# Reading a minibinder interface, swap by swap

The starting design was a 68-residue minibinder against a peptidase S9 prolyl oligopeptidase catalytic domain-containing protein from unclassified Candidatus Omnitrophota.

Target sequence (possibly one domain): MLVAVLNGCAFAPSRAPTVAPKPLPAEIAAYYSYSPRTATPTVQLVRERRAFREYLVQFPLSTSGFEPTEPVVEFEWMESKMPGRRPAILVNPILGGDYPLERGICRYFAARGFHVALIHRKTLKISPEHQVERIELLLRQGILRIRQIVDWMSEQERIDPQRLGSFGISMGGIAGVMSSAVEPRFRAHVVALAGGSIPDILMTSRDSLLTKPRKRYLERNGMDLATMDRLLREHIKTDPIALAPYADTRRMLMFVALADRTIGARNGLRLWRELGKPKTTFMFLGHYTAYFSLPYLKYESLRFFRRTL

Starting binder: MDRLFDLWYFLFNDTPDKDDPDYKKYRKVFDYLIKKYPDPGEGLKKFFDFTFYEFFFGVSFDEFLKNN

Co-folded model of the target and the binder:
Amino acid sequence: MLVAVLNGCAFAPSRAPTVAPKPLPAEIAAYYSYSPRTATPTVQLVRERRAFREYLVQFPLSTSGFEPTEPVVEFEWMESKMPGRRPAILVNPILGGDYPLERGICRYFAARGFHVALIHRKTLKISPEHQVERIELLLRQGILRIRQIVDWMSEQERIDPQRLGSFGISMGGIAGVMSSAVEPRFRAHVVALAGGSIPDILMTSRDSLLTKPRKRYLERNGMDLATMDRLLREHIKTDPIALAPYADTRRMLMFVALADRTIGARNGLRLWRELGKPKTTFMFLGHYTAYFSLPYLKYESLRFFRRTL
Amino acid sequence: MDRLFDLWYFLFNDTPDKDDPDYKKYRKVFDYLIKKYPDPGEGLKKFFDFTFYEFFFGVSFDEFLKNN
């Protein structure tokens, strides 16, 4: 009741059939390819809980044709104690922080019969001292990280590799859209508070989380907005709008905030349209006021994964 | 206040677990803020303010307190 009141003005989701994704072009598939893993992953038990076990998993990131800046794949693995081969959910983190929001959501799912992976992003720093090309490198290797965690999950006896889902909020939602295009082993996706393109978000956001680093970047590099805009569009290939035609939206649940200042409602609606208008809950709350709708979003996502995985 | 904290923890995490380091962390923060202010409502507001900044900006409790 309180959660429903805080979500206030949510619309009924669209029921229009989603279109099958276009085949992924070989050039794009090659761009996100990687060499097979050669090292045995380390799996360290961190804690035993009543319904699941928590591990830290690490292995080298494998690449083909470039040097990664974050060479270790690391994620928290929450293994359900329920018997049999179980579905698994991969959770992409938001930008920044130490993942307390995502970890709470992961525990909620793991207590309810899902295996859960929470991806770590240890060294993602958007810094005014770095060139625009570094943003693309960080995005590209992030996709490779997701794909290699799926490799690891698919090897686990307790996981059903046909029932993998992805979940993400904000930057994690953007990553979820992109992985739905380039990682076909996912069956279902929850995408919350995402948008596109990444250059549009960076250039049009009204949130100090983005405007202050942008201002510092422009000042440090002696650059005007028009030049930054051109460079971003020239170098950023790993983008949810660019990949949207190939995204698998057949089992996708979106949440879009219509008063969002960080991503921007226009950018959120654009992504929704470019994905072919998948099933969506529209919320008349801003990006940060969505904080008080998190319990609702968590519950609806659980219901969705129970139906689709 | 104990019931309110456990409700918040359930909503934003899951079933309260007194042996969990995250539960202990948030419990300690909650109790500190409730006692710090004569009006318990102000302590509760500060708790929501802190968790908002932690969730979205990665601000530690020590950093949050510095700006009080």

The binder's first helix lay against target Tyr291, Leu294 and Pro295, with backbone hydrogen bonds to Lys298. Binder aspartates paired with target Arg49, Arg107 and Arg112, while the third helix reached target Pro100, Leu101, Leu209, Tyr288 and Tyr291.

Every structure and binding outcome here was computed, and nothing was measured. Each design was compared with the best so far, the incumbent.

## Design 1: N13L and T15D

Computed for N13L with T15D: much tighter binding. At the first helix's end, Leu13 gave up asparagine's hydrogen bond to target Arg107 but added packing on Leu101. In the binder's adjoining loop, Asp15 replaced an unengaged threonine and paired with target Arg112, while binder Asp14 switched from Arg112 to Arg107. Either nonpolar packing or charge pairing could have helped, and both swaps were kept.

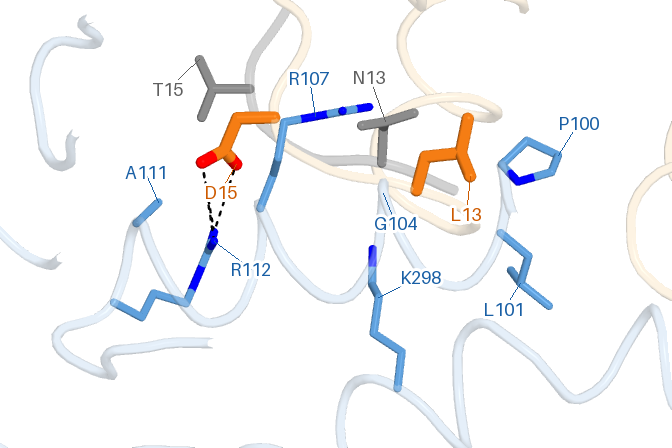
N13L and T15D near target Leu101, Gly104, Arg107 and Arg112, with old side chains gray, new ones orange and target residues blue. Dashes in these pictures mark polar contacts in a single prediction; the discussion ignores those that don't recur across predictions.

## Design 2: F48Y and F52V

Once F48Y and F52V were introduced, predicted binding became much weaker. Both third-helix phenylalanines had touched target Tyr291, with Phe48 also reaching Phe292 and Phe52 reaching Tyr288. The variant could not be placed reliably, leaving the added hydroxyl and the lost ring both suspect.

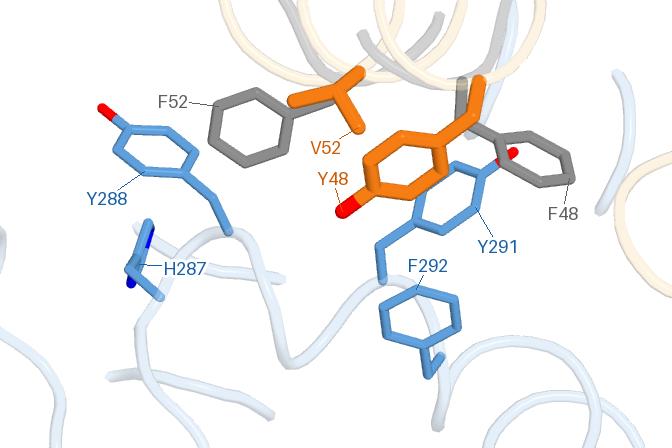
F48Y and F52V beside target Tyr288, Tyr291 and Phe292.

## Design 3: F12Q

For this binder, F12Q was predicted to hinder binding greatly. The first helix's Phe12 had covered target Tyr291, Leu294 and Pro295; glutamine reached only Tyr291, and its binder neighbours lost contacts too. New polar contacts elsewhere apparently could not replace a ring on this hydrophobic patch.

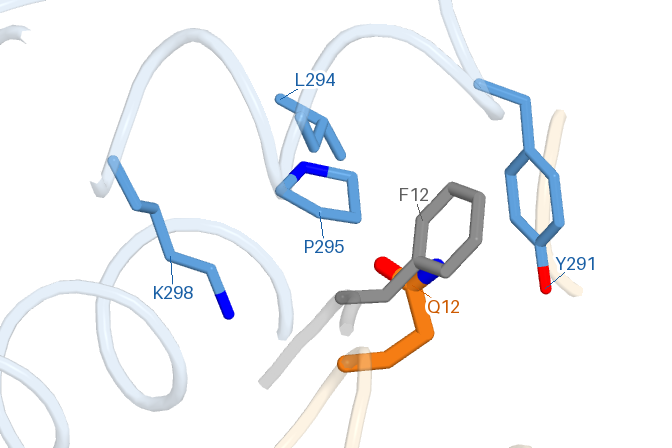
F12Q with target Tyr291, Leu294 and Pro295.

## Design 4: D14N

Computed for D14N: tighter binding, making this the incumbent. The binder's loop residue still rested on target Arg107 and Tyr108 but lost its salt bridge to Arg107. The contacts did not explain the gain, though removing a charge may have eased repulsion within the acidic loop.

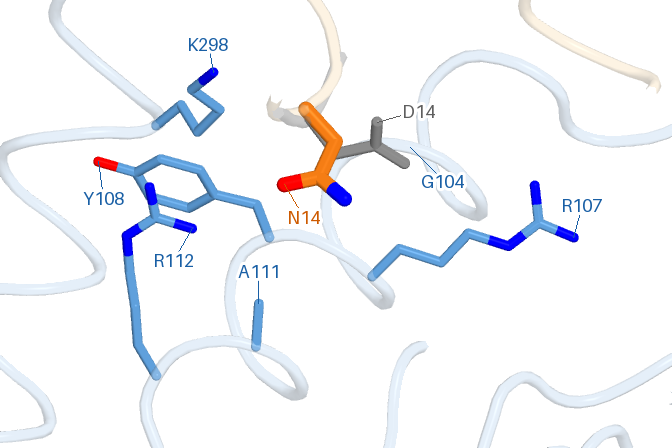
D14N beside target Arg107 and Tyr108.

## Design 5: Y26H and F55I

With Y26H and F55I, the design became a much weaker binder in prediction, lacking a dependable pose. Binder Tyr26, in the second helix, had only grazed target Pro100, whereas Phe55, in the third, had spanned Pro100, Leu101 and Tyr291. Losing that ring seemed the likelier cause, although the swaps were not separated.

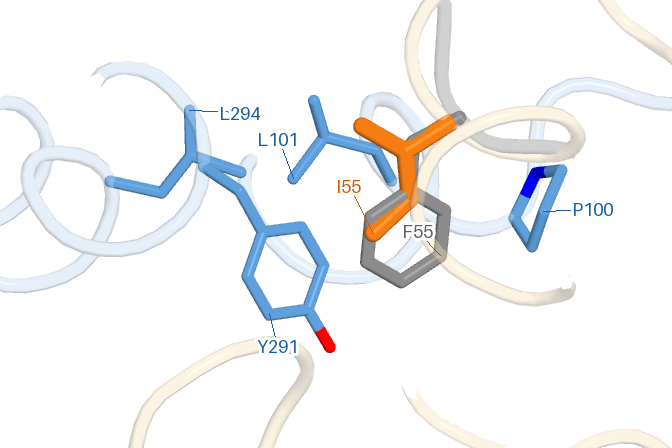
F55I among target Pro100, Leu101, Tyr291 and Leu294.

## Design 6: F10Y and T51S

For this binder, F10Y with T51S was expected to hinder binding. Binder Tyr10 retained the backbone hydrogen bond to target Lys298, and Ser51, like threonine, packed against and hydrogen-bonded to target Tyr291. The unchanged contacts left the decline unexplained.

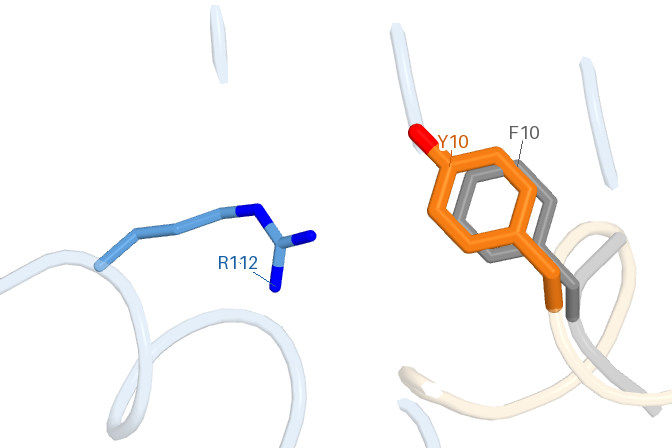
F10Y with target Arg112.

## Design 7: F10Y and F52R

Computed for F10Y with F52R: tighter binding. Binder Tyr10 again kept its backbone bond. Arg52 preserved phenylalanine's packing on target His287 and Tyr291 and added a hydrogen bond to His287, as its long chain and polar tip allow. Both swaps entered the incumbent, though neither was tested alone.

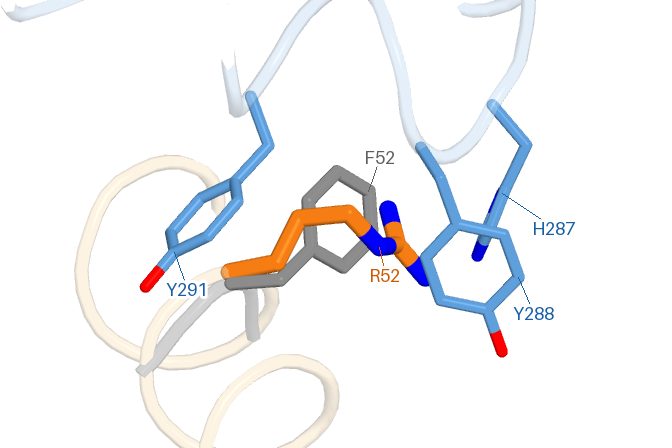
F52R beside target His287, Tyr288 and Tyr291.

## Design 8: N14T and E54L

Once N14T and E54L were introduced, modelled binding tightened, and both were carried forward. Binder Thr14 stayed on target Arg107 and Tyr108, adding a hydrogen bond to Tyr108's backbone. Binder Leu54 replaced a charge against target Pro100, plausibly suiting that nonpolar ring. Third-helix contacts also shifted: Phe55 gained target Leu294, Phe56 and Phe57 gained Tyr288, and Arg52 lost its bond to His287.

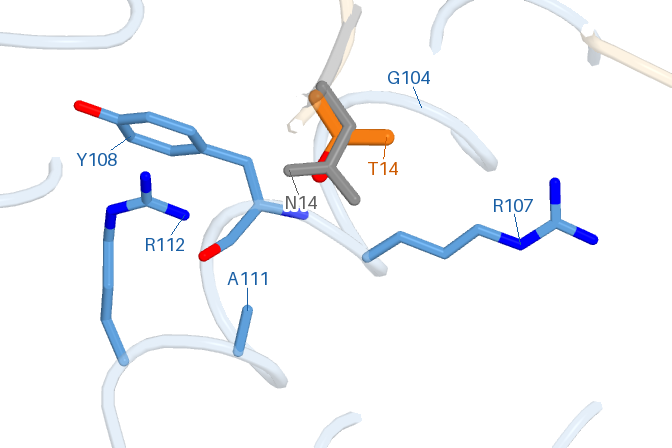
N14T beside target Arg107 and Tyr108.

## Design 9: F56L

For this binder, F56L was roughly binding-neutral in prediction, so the incumbent stayed. The third helix's Phe56 had packed on target Tyr288 and Tyr291; leucine merely brushed Ile94 and Tyr291. New hydrogen bonds from the binder's backbone to target Gly97 and Asp98 may have compensated.

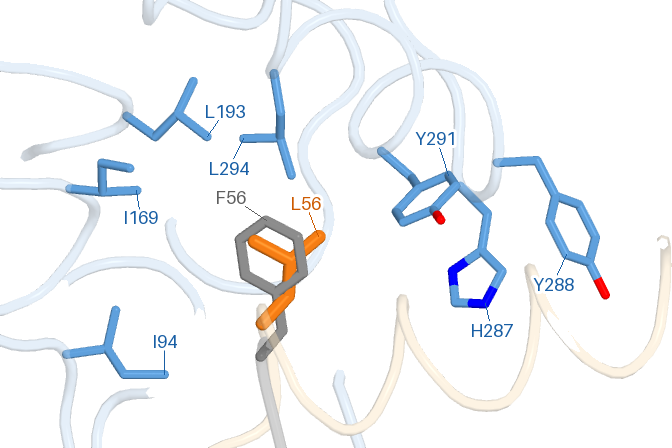
F56L near target Ile94, Tyr288 and Tyr291.

## Design 10: F48L and R52E

Computed for F48L with R52E: essentially unaltered binding, and neither swap was kept. Binder Leu48 still touched target Tyr291, and Glu52, like arginine, lay against Tyr288 and Tyr291. Tolerance of a charge reversal suggested that position 52 did not depend on a positive charge.

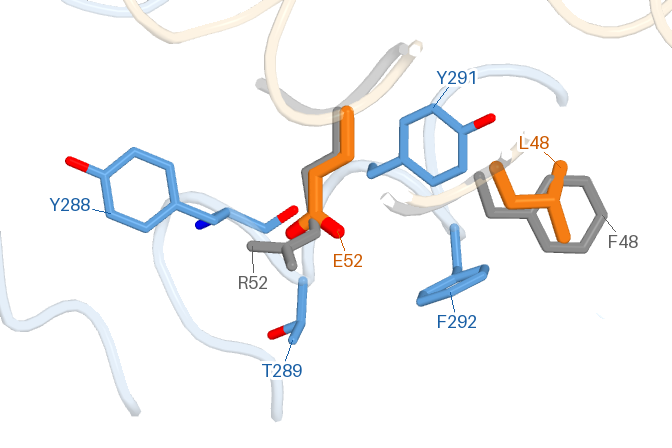
F48L and R52E near target Tyr288, Tyr291 and Phe292.

## Design 11: F56G and F57Y

Once F56G and F57Y were introduced, predicted binding weakened. Binder Tyr57 kept phenylalanine's contact with target Tyr288, but Gly56 scarcely reached it, and binder positions 48 and 56 both lost Tyr291. Glycine may have cost both packing and helix stability.

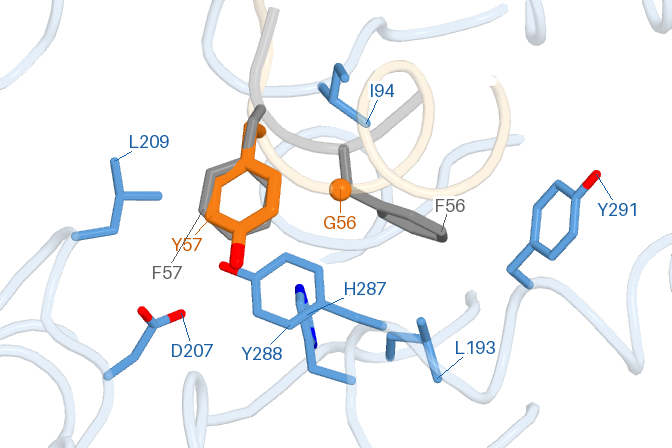
F56G and F57Y near target Leu209, Tyr288 and Tyr291.

## Design 12: F12L and L13V

For this binder, F12L with L13V was predicted to hinder binding severely, and no trustworthy pose emerged. The original pair had covered target Tyr291, Leu294, Pro295, Leu101 and Gly104. Both replacements were hydrophobic but smaller, suggesting that shape mattered at one or both positions.

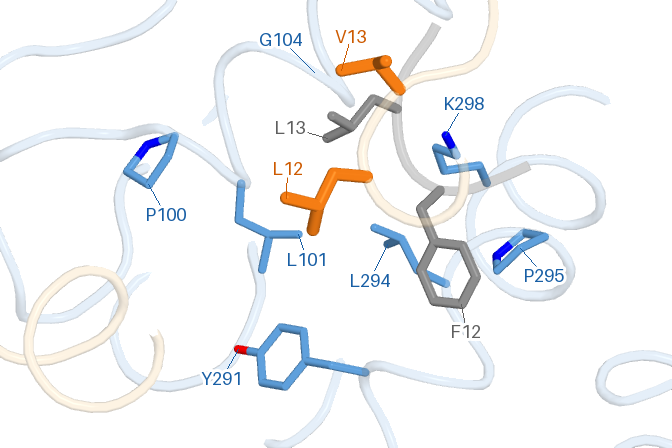
F12L and L13V with target Leu101, Gly104, Tyr291, Leu294 and Pro295.

## Design 13: D17E and F55R

Computed for D17E with F55R: much weaker binding, with placement uncertain. The binder's loop residue Asp17 had paired with target Arg49, and glutamate preserved its charge. Arginine, however, put a charge where binder Phe55 had met target Pro100, Leu101, Tyr291 and Leu294. As in design 5, replacing Phe55 was the likelier but unproven cause.

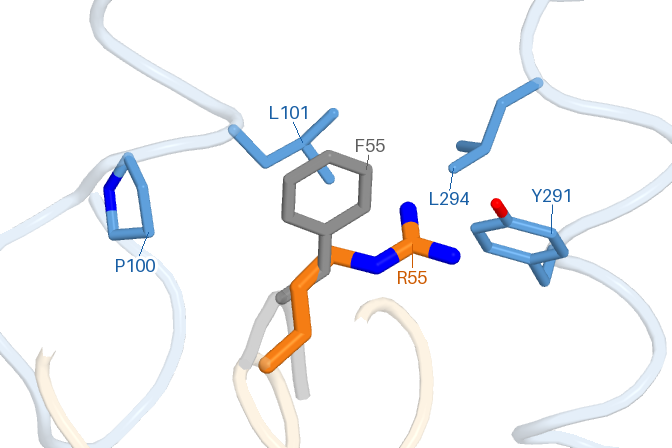
F55R, laid onto the earlier design's pose, among target Pro100, Leu101, Tyr291 and Leu294.

## Design 14: L13D

Once L13D was introduced, expected binding fell sharply, and the model found no convincing pose. Binder Leu13 had packed on target Leu101 and Gly104. Although neutral asparagine had been accommodated there, a carboxylate was probably too costly to shield from water.

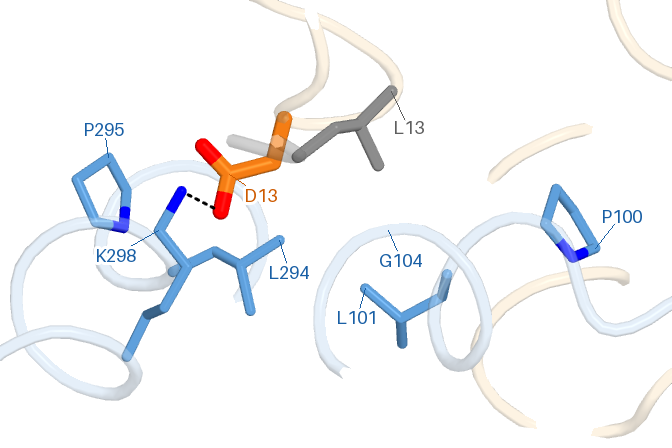
L13D near target Leu101, Gly104 and Lys298.

## Design 15: R52N and F56W

For this binder, R52N with F56W was approximately neutral for predicted binding, and the incumbent stood. Binder Asn52 kept target Tyr291 and traded packing on Tyr288 for a hydrogen bond to its backbone. The larger Trp56 left Tyr291 but reached target Ile169 and Leu193, suggesting room for bulk without a clear benefit.

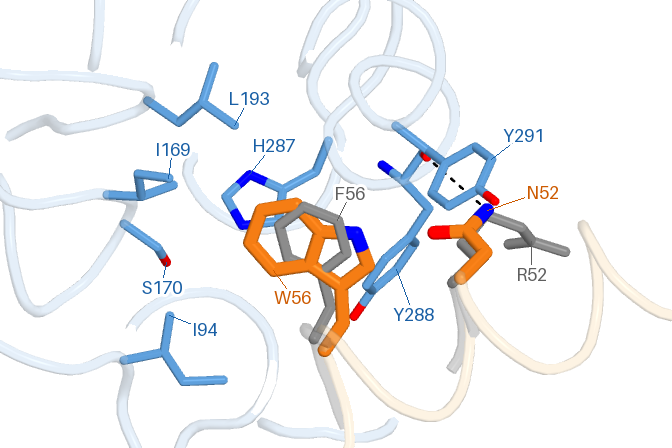
R52N and F56W near target Ile169, Leu193, Tyr288 and Tyr291.

## Design 16: L11W

Computed for L11W: much weaker binding. Like leucine, the first helix's Trp11 packed on target Pro295 and bonded through its backbone to Lys298. Binder Phe56 moved from target Tyr288 to Leu294, so the bulky ring may have disturbed the fit, but the contacts did not account for so large a loss.

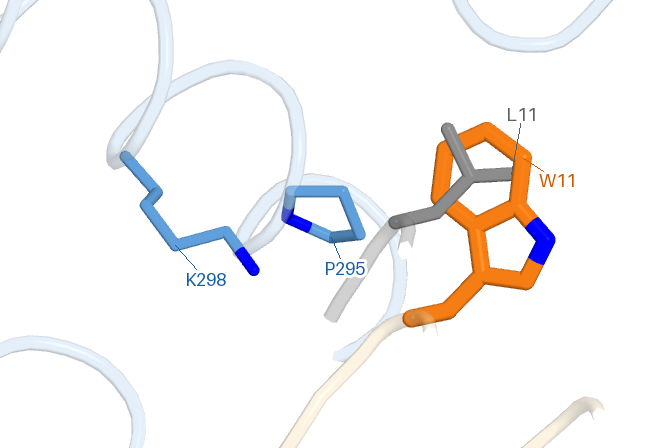
L11W beside target Pro295 and Lys298.

## Design 17: F57Y

With F57Y alone, predicted binding became neither clearly tighter nor weaker, and the swap was not kept. Binder Tyr57 left target Tyr288 to pack on Leu209 and Asp207, hydrogen-bonding to the latter, apparently an even trade. This pointed to F56G as the main liability in design 11.

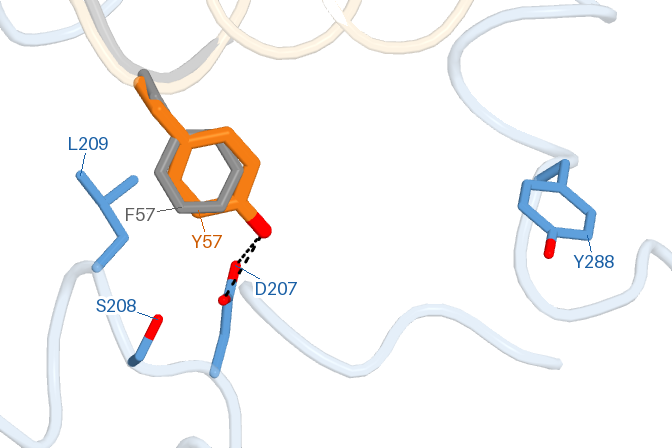
F57Y near target Asp207, Leu209 and Tyr288.

## What this target wants

The overall best was design 8, carrying F10Y, N13L, D14T, T15D, F52R and E54L. It had a confidently modelled interface and was predicted to bind much more tightly than the start.

Final binder: MDRLFDLWYYLFLTDPDKDDPDYKKYRKVFDYLIKKYPDPGEGLKKFFDFTRYLFFFGVSFDEFLKNN

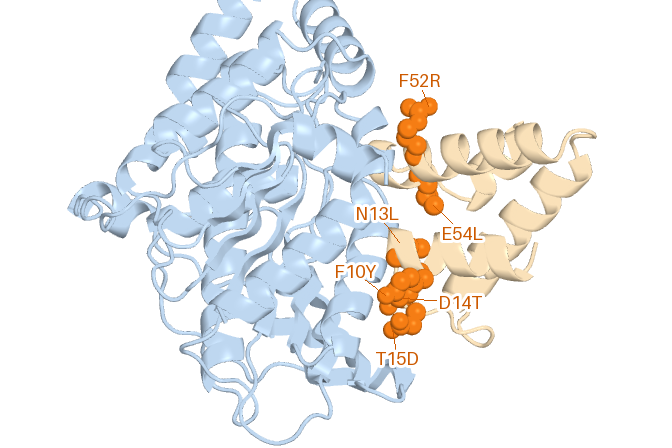
The final complex, with the target pale blue, the binder pale orange and side chains differing from the start as orange spheres.

The predictions favored a well-fitted hydrophobic core: binder Leu11, Phe12, Leu13 and Phe55 covering target Pro100, Leu101, Tyr291, Leu294 and Pro295, with first-helix backbone bonds to Lys298. The best design surrounded this with Thr51 on target Tyr291, Leu54 on Pro100, and aspartates at 15, 17, 20 and 22 facing the target's arginines. At binder position 14, a neutral polar side chain was preferred to aspartate.

Binder positions 48, 52, 56 and 57 appeared more permissive, though the design pairing Tyr48 with Val52 fared badly. The predictions argued against tryptophan at 11, glutamine at 12, aspartate at 13 and probably glycine at 56. On the evidence of paired swaps, they also discouraged shrinking 12 and 13 together or replacing the ring at 55.